Tuning an antibody against ferredoxin

The antibody in this study covered a patch near the C-terminus of ferredoxin, a small iron-sulfur protein that carries electrons. There, a short helix of small residues lay beside a tryptophan and led into a tail with two prolines and an arginine.

Ferredoxin sequence: MAYVIAQPCVDVKDKACVDECPVDCIYEGVRSLYINPNECVDCGACEPVCPVEAIFYEDDVPEEWAWYKDAAVSYFDEIGDLGGAADAGPLGKDPAGVTALPPQSRA

Starting antibody, heavy and light variable domains: VH: EVQLVQSGAEVKKPGESLKISCKGSGYTSTDYVFGWVRQMPGKGLEWMGMIDLDDDFKYYSEKFKVQVTISADKSISTAYLQWSSLKASDTAMYYCARYKVTRKYFDEYWGQGTLVTVSS VL: DIVMTQTPLSLSVTPGQPASISCRSSQSFVHSNGFVLHHWYLQKPGQSPQLLIYEVSKRASGVPDRFSGSGSGTDFTLKISRVEAEDVGVYYCMQQVGHDKTFGQGTKVEIK

A model of the two together, with the target as the first chain:
């Protein structure tokens, strides 16, 4: 069970959530942030601090954004578990589906 | 120059399968998304879904997600739309469109359409 | 589900006169920064659709400046300042939300 970062984060990447994660499992891609579901401990500390309300418990993800759960799983299956976002730094890629999105912000 | 060339018109009977194609040229296919749009006779445009050739990501509009299969062969820059069992209500013009959205430009190109006629 | 409602559905215009087409979405999906993926298309008789206006008000490449788009929230408008014979066809508005696109039902523009 894990939390999931969904579409409101795309092209925003506020990063307030990163400082709140006790296991450092929120990784930076090109267009968004991603929670590694294999490292997440379901504490929920990241959810209330997101200014664009992009973070959900996996069972509460709106149906239109449910694919973000699978995208995170596939992303980290491909990359592997990195054991901490701070040491990994920006990963330089996004999961399938996020790359295909049109711009979600002008910034 | 970007071009999208779709396969030719099809006349089919209900229950038959069908796979139509949309081949792109004039660019690298890995940077673009291919979408499918249905237009029933005398009606408007309906978004069916899309495929990203780069990572094989697929999206289906809710209306079509159990009706068709979208696929691709990126080695020949071709997207496909497929029915396992056609219905008369599948009679329509089918367009493919290719687009890339970047920070500065919105590029969109359309194929010529494939007319599919399904009748007993 | 988003429904896009265009008015009018049919429009007969004297050449050189202005035309206006309205598009209303059943719900607003505006990003917190006001960003909206709302587009307009023209399908000329016997042709594939072509993009006219993207992101509410930006003209696509090669589109004459007599075409303009505006709007926000749920209400959008396409205007043609001086209709020409080459402008005949069916105009569609479209809203994109994520990977999904919803077209309006179309507005047929004819020259009287």
């Amino acid at each position: 069970m894990a939390y999931v970062i969904a579409q409101p984060c795309v092209d925003v990447k506020d990063k307030a959530c990163v400082d709140e994660c006790p296991v450092d499992c929120i990784y930076e891609g090109v267009r968004s942030l991603y929670i590694n579901p294999n490292e997440c401990v379901d504490c929920g500390a990241c959810e209330p601090v997101c200014p664009v309300e992009a973070i959900f418990y996996e069972d509460d993800v709106p149906e239109e954004w449910a694919w973000y759960k699978d995208a995170a799983v596939s992303y980290f299956d491909e990359i592997g578990d990195l054991g901490g976002a701070a040491d990994a730094g920006p990963l330089g890629k996004d999961p399938a589906g996020v790359t295909a999105l049109p711009p979600q912000s002008r910034a | 120059e970007v071009q999208l060339v779709q396969s030719g018109a099809e006349v089919k009977k209900p229950g038959e399968s069908l796979k139509i194609s949309c081949k792109g040229s004039g660019y690298t296919s890995t940077d673009y998304v291919f979408g499918w749009v249905r237009q029933m006779p005398g009606k408007g445009l309906e978004w069916m879904g899309m495929i990203d050739l780069d990572d094989d990501f697929k999206y289906y509009s809710e209306k079509f997600k159990v009706q068709v299969t979208i696929s691709a062969d990126k080695s020949i820059s071709t997207a496909y739309l497929q029915w396992s069992s056609l219905k008369a209500s599948d009679t329509a013009m089918y367009y493919c469109a290719r687009y890339k959205v970047t920070r500065k430009y919105f590029d969109e190109y359309w194929g010529q359409g494939t007319l599919v006629t399904v009748s007993s | 589900d988003i429904v896009m409602t265009q008015t009018p559905l049919s429009l007969s215009v004297t050449p050189g006169q202005p035309a206006s087409i309205s598009c209303r979405s059943s719900q607003s999906f505006v990003h917190s920064n006001g960003f909206v993926l709302h587009h307009w298309y023209l399908q000329k008789p016997g042709q594939s659709p072509q993009l006219l206006i993207y992101e509410v008000s930006k003209r696509a490449s090669g589109v004459p400046d007599r075409f303009s788009g505006s709007g926000s929230g749920t209400d959008f408008t396409l205007k043609i300042s001086r209709v020409e014979a080459e402008d005949v066809g069916v105009y569609y508005c479209m809203q994109q939300v994520g990977h999904d696109k919803t077209f309006g039902q179309g507005t047929k523009v004819e020259i009287k």

Every structure and every change in binding described here was computed, not measured. Residues are numbered sequentially along each chain rather than by an antibody scheme. Each mutant was built on the best design so far, and its substitutions were carried forward only if it ranked higher.

Adding heavy K104E to the starting antibody was predicted to make binding weaker. The lysine, in CDR-H3, had no consistent contact with ferredoxin, and the glutamate version could not be placed reliably on the target. The contacts did not explain the drop.

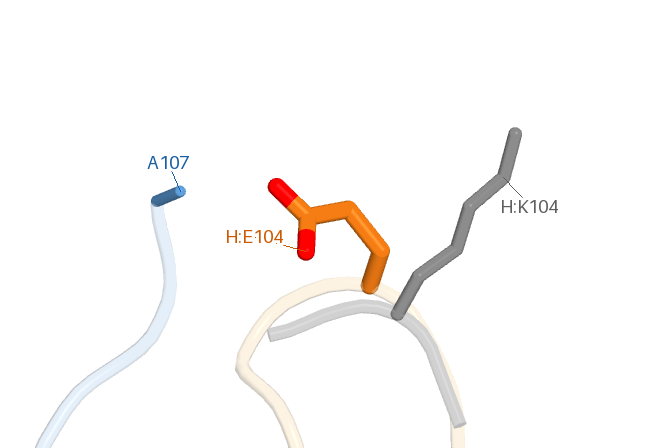
Heavy K104E near ferredoxin A107, with the old side chain in gray, the new one in orange and the target in blue. In every panel, a dashed line is a polar contact in that particular model; the description keeps to bonds found in a majority of the models.

The mutant pairing light G98Q with light H99N, both in CDR-L3, was classed as sharply reducing predicted affinity. Light G98 had only grazed the target, while light H99 had rested against ferredoxin W67, G97, A100 and L101 and hydrogen-bonded to the G97 backbone. No trustworthy complex emerged. Losing the histidine ring, replacing a flexible glycine, or both could have been responsible.

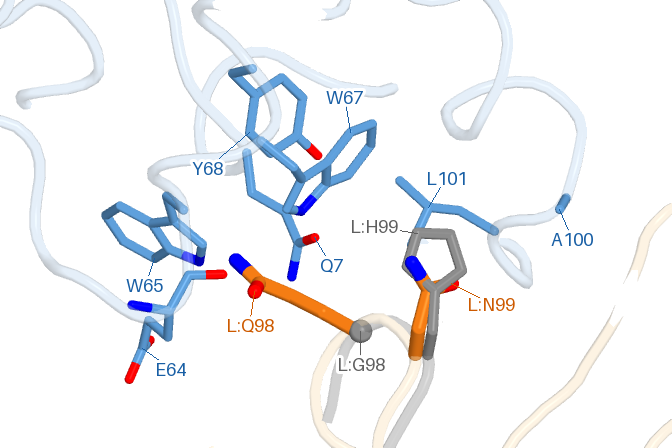
Light G98Q and H99N laid onto the earlier pose, with ferredoxin residues including Q7, W67, A100 and L101.

For heavy F57M, the computed verdict was a large loss. This CDR-H2 phenylalanine had covered ferredoxin A96 and G97, and with methionine the binding position became uncertain. Such small residues leave a helix surface exposed, which probably suited a broad, flat ring better than a flexible chain.

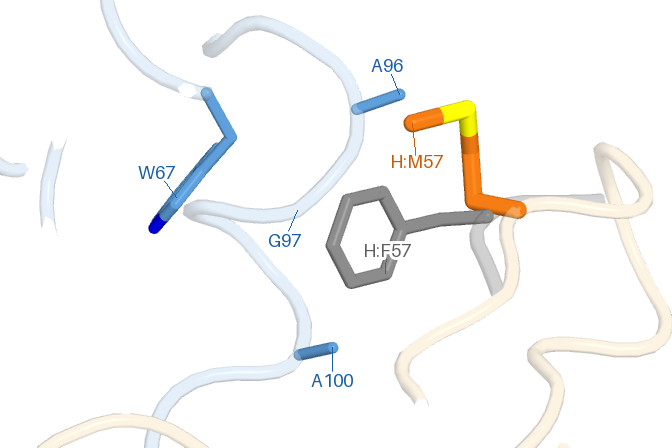
Heavy F57M laid onto the earlier pose, with ferredoxin W67, A96, G97 and A100.

Against the best design so far, heavy D52A was modelled as weaker. The aspartate, also in CDR-H2, had leaned on ferredoxin A100. Alanine may have been too short to fill that space, although there was no dependable structure to confirm it.

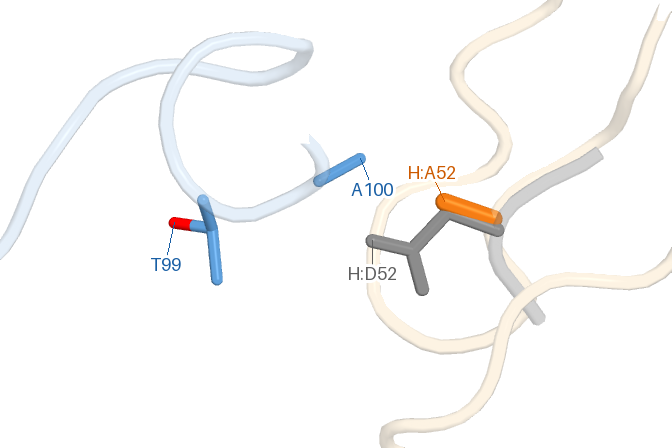
Heavy D52A beside ferredoxin T99 and A100.

Following light E55K, ferredoxin was expected to be bound far less well. The CDR-L2 glutamate had formed a salt bridge with ferredoxin R106, and the mutant had no well-defined binding position. The reversal likely turned attraction into repulsion, in a spot where light K58 already put a positive charge near the arginine.

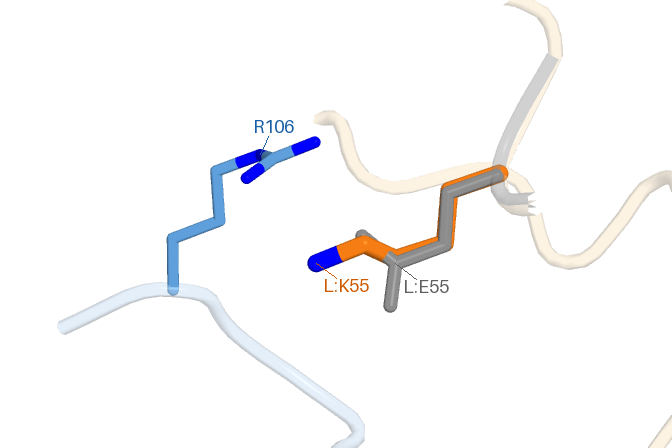
Light E55K laid onto the earlier pose, with ferredoxin R106.

Introducing light H31T was predicted to make binding much weaker. The histidine, in CDR-L1, had lain against ferredoxin Q104. A short, branched threonine perhaps could not match the ring's reach, but the modelled complex was too uncertain to tell. The starting antibody remained the best design so far.

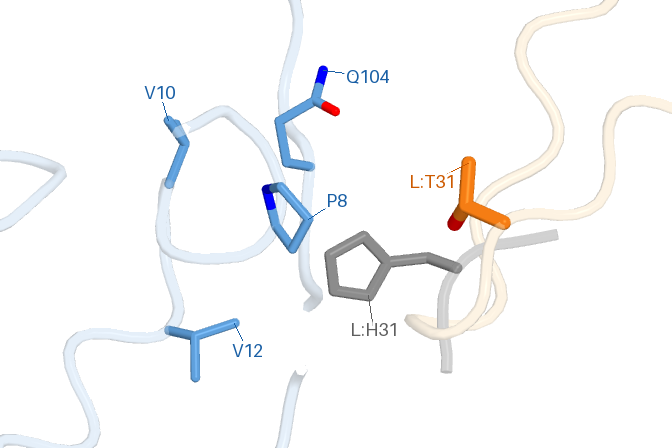
Light H31T with ferredoxin P8, V10, V12 and Q104.

The mutant combining heavy D52L and light V97R was classed as greatly enhancing predicted affinity. Where the aspartate had met only ferredoxin A100, leucine spread across A96, T99 and A100, a plausible match between a greasy side chain and a largely nonpolar helix face. In CDR-L3, a valine with no regular partner gave way to an arginine that formed a salt bridge with ferredoxin E64.

Other contacts moved too. Heavy F57 gained ferredoxin A100, light H31 gained ferredoxin P8, heavy V101 traded ferredoxin P102 for T99, and light F35 lost ferredoxin P103. Because the substitutions arrived together, neither could take the credit alone. Both were carried forward.

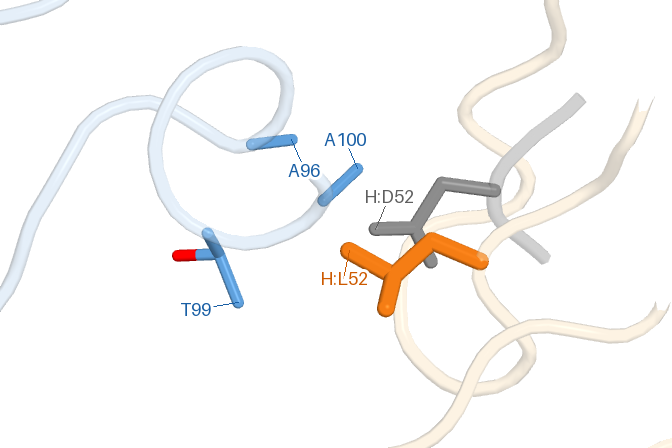
Heavy D52L with ferredoxin A96, T99 and A100.

For light R97H, the computed verdict was a gain. The salt bridge to ferredoxin E64 disappeared and histidine made no lasting contact in its place, so the contacts did not account for the result. The bridge was apparently dispensable, as can happen when pairing charges barely repays the cost of shedding their water. Histidine was kept, alongside heavy L52.

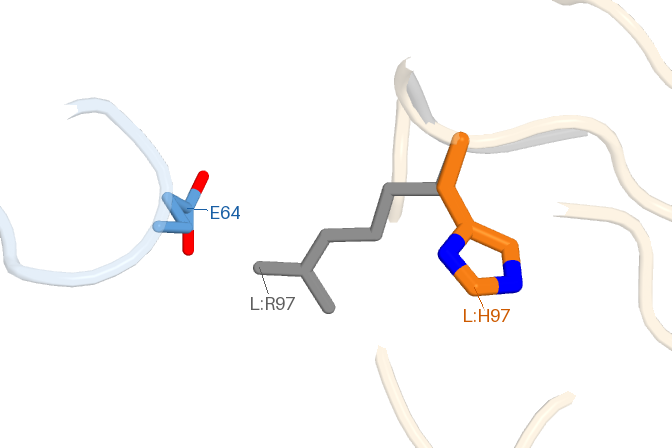
Light R97H with ferredoxin E64.

Compared with the best design so far, heavy F57V plus heavy T102N was modelled as far weaker. The phenylalanine had spanned ferredoxin A96, G97 and A100, whereas valine reached only A96. Heavy position 102, in CDR-H3, merely brushed ferredoxin P103 with either side chain. Heavy V101 and light H31 also lost contacts. The missing ring was the likelier cause, given the methionine result, but this pair did not isolate it.

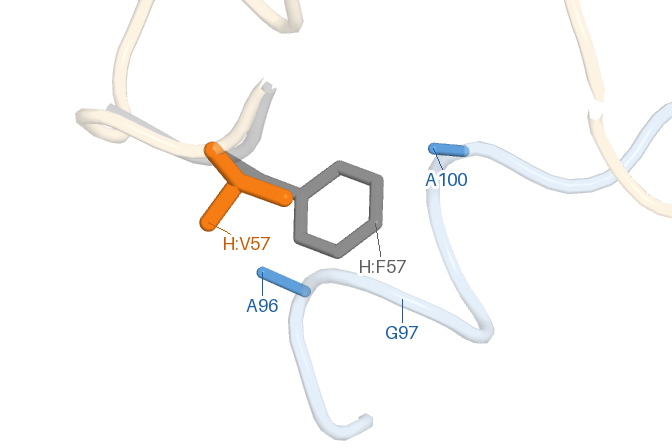
Heavy F57V with ferredoxin A96, G97 and A100.

Following light H99F, the target was expected to be held much less tightly. Phenylalanine retained the contacts with ferredoxin W67, G97, A100 and L101, but had no ring nitrogen to hydrogen-bond to the G97 backbone. Heavy V101 also slipped off ferredoxin T99. The comparison suggested that the histidine's polar bond mattered in addition to its shape.

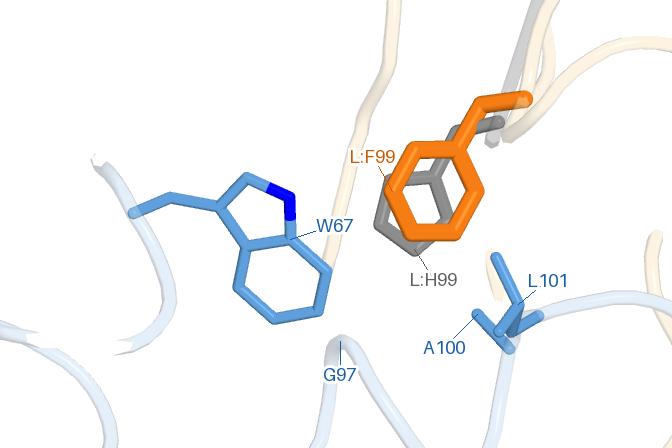
Light H99F among ferredoxin W67, G97, A100 and L101.

Adding light N33S was predicted to weaken binding. The CDR-L1 asparagine had made only glancing contact with ferredoxin V12, Q104 and S105, while serine formed a hydrogen bond to the Q104 backbone. That looked like a fair trade, so the contacts left the decline unexplained.

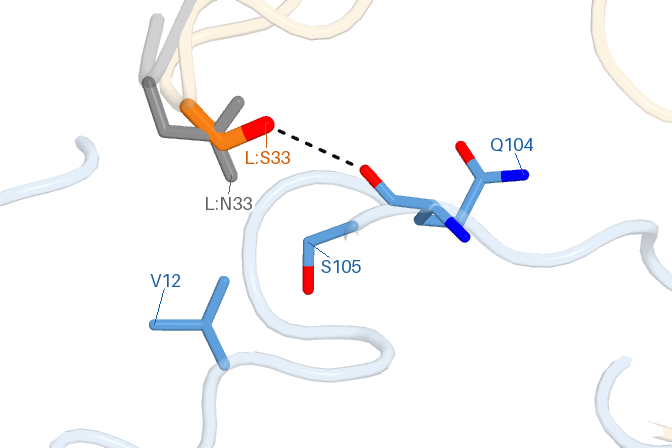
Light N33S with ferredoxin V12, Q104 and S105.

The light N33L mutant was classed as strongly reducing predicted affinity. Leucine replaced the asparagine's faint contacts with firmer ones to ferredoxin V12 and V52, while heavy V101 lost ferredoxin T99. Taken with the serine result, this hinted that the site preferred asparagine's combination of size and polarity.

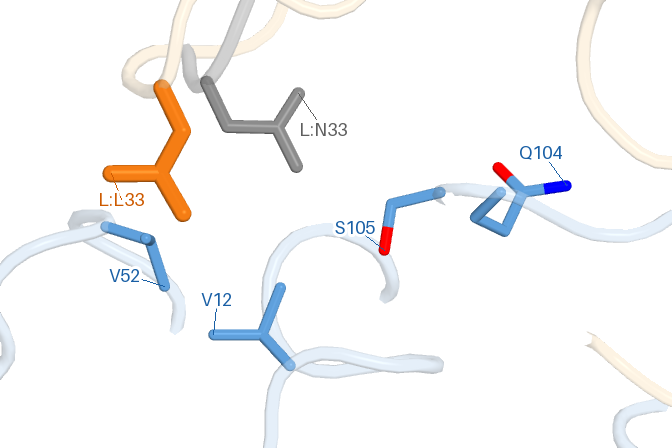
Light N33L with ferredoxin V12, V52, Q104 and S105.

Light E55D drew a computed verdict of a large loss. Aspartate kept the negative charge but lost the salt bridge to ferredoxin R106, presumably because it was one carbon shorter. Contacts around light H31 and N33 rearranged, and heavy R103 parted from ferredoxin D11. Charge alone seemed insufficient without the reach to deliver it.

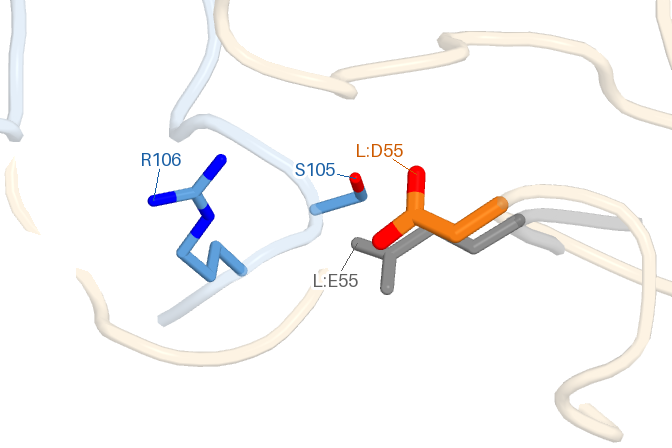
Light E55D with ferredoxin S105 and R106.

Against the best design so far, now carrying heavy L52 and light H97, heavy K104E was modelled as stronger. Lysine had skimmed ferredoxin P103 and R106, and glutamate skimmed only R106, with no salt bridge. Less positive charge near that arginine may have helped. The same substitution had ranked worse in the starting antibody, where the lysine had no consistent contact, so its effect evidently depended on the surrounding design. This time it was kept.

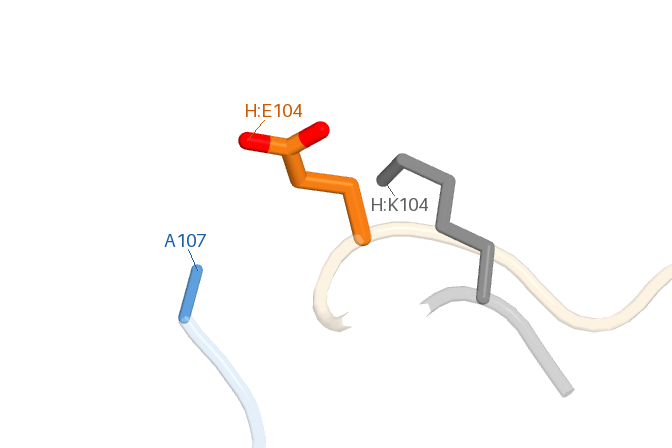
Heavy K104E near ferredoxin A107, with the previous antibody laid onto the new pose.

Following heavy V101A and light E55A together, ferredoxin was expected to be bound far more weakly. Light A55 touched ferredoxin S105 instead of pairing with R106, and the antibody shifted on the target. In CDR-H3, heavy A101 kept the valine's contact with ferredoxin P103, adding P102 and a backbone hydrogen bond to ferredoxin R31. Heavy Y99 gained contacts too, but heavy R103 came close to the similarly charged ferredoxin K13, and light H31 lost ferredoxin P8. The broken salt bridge fitted the other results at light position 55, though the heavy substitution may have contributed.

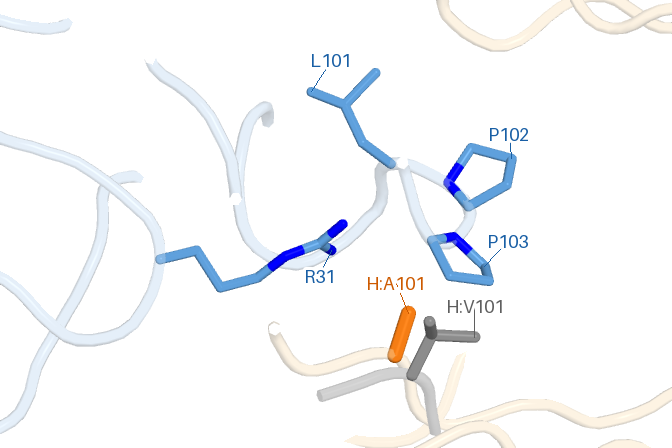
Heavy V101A with ferredoxin R31, L101, P102 and P103, with the previous antibody laid onto the new pose.

Putting heavy D55Y into the antibody was predicted to loosen binding. The CDR-H2 aspartate had sat against ferredoxin A96, whereas tyrosine found no stable partner. The larger ring may not have fitted that position beside the helix.

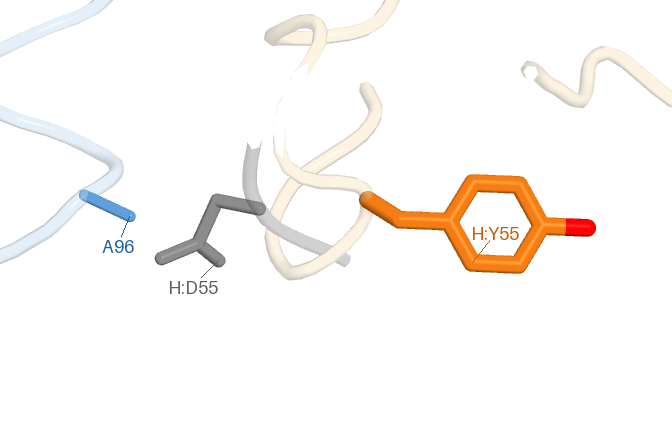
Heavy D55Y with ferredoxin A96.

The best design overall differed from the start by heavy D52L, heavy K104E and light V97H. It ranked far above the starting antibody in predicted binding, and its interface was modelled with confidence.

Final antibody: VH: EVQLVQSGAEVKKPGESLKISCKGSGYTSTDYVFGWVRQMPGKGLEWMGMILLDDDFKYYSEKFKVQVTISADKSISTAYLQWSSLKASDTAMYYCARYKVTREYFDEYWGQGTLVTVSS VL: DIVMTQTPLSLSVTPGQPASISCRSSQSFVHSNGFVLHHWYLQKPGQSPQLLIYEVSKRASGVPDRFSGSGSGTDFTLKISRVEAEDVGVYYCMQQHGHDKTFGQGTKVEIK

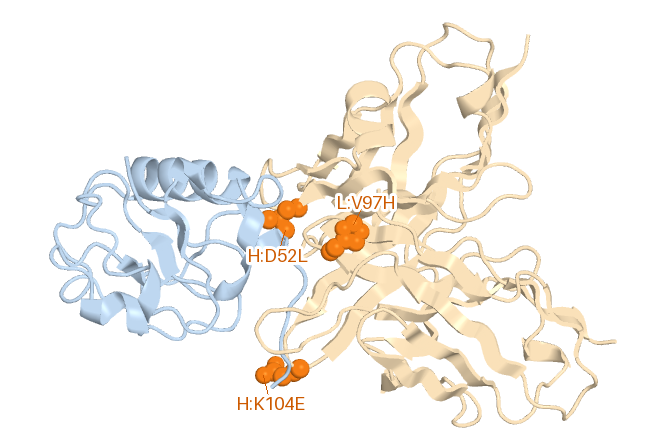
The final complex, with ferredoxin in pale blue, the antibody in pale orange and the side chains that differ from the start as orange spheres.

On the ferredoxin helix from A96 to A100, the predictions favored an aromatic ring at heavy 57 and a histidine at light 99 that both filled space and hydrogen-bonded to the backbone. Leucine at heavy 52 covered the same helix, though it was never tested alone, and aspartate was preferred to tyrosine at heavy 55.

Along the tail, they favored glutamate at light 55, with the charge and length to pair with ferredoxin R106. Histidine at light 31 and asparagine at light 33 both hydrogen-bonded to ferredoxin Q104 in the final model. Light F35, L37 and Q96 and heavy V101 also lined the tail, but their individual roles went untested. At the fringe, histidine was preferred to arginine at light 97, and glutamate helped at heavy 104 only in the later background.

The predictions argued against removing the ring at heavy 57, replacing the histidines at light 31 and 99, shortening or reversing the acid at light 55, and making light 33 smaller or greasier, even when the replacement offered a new contact.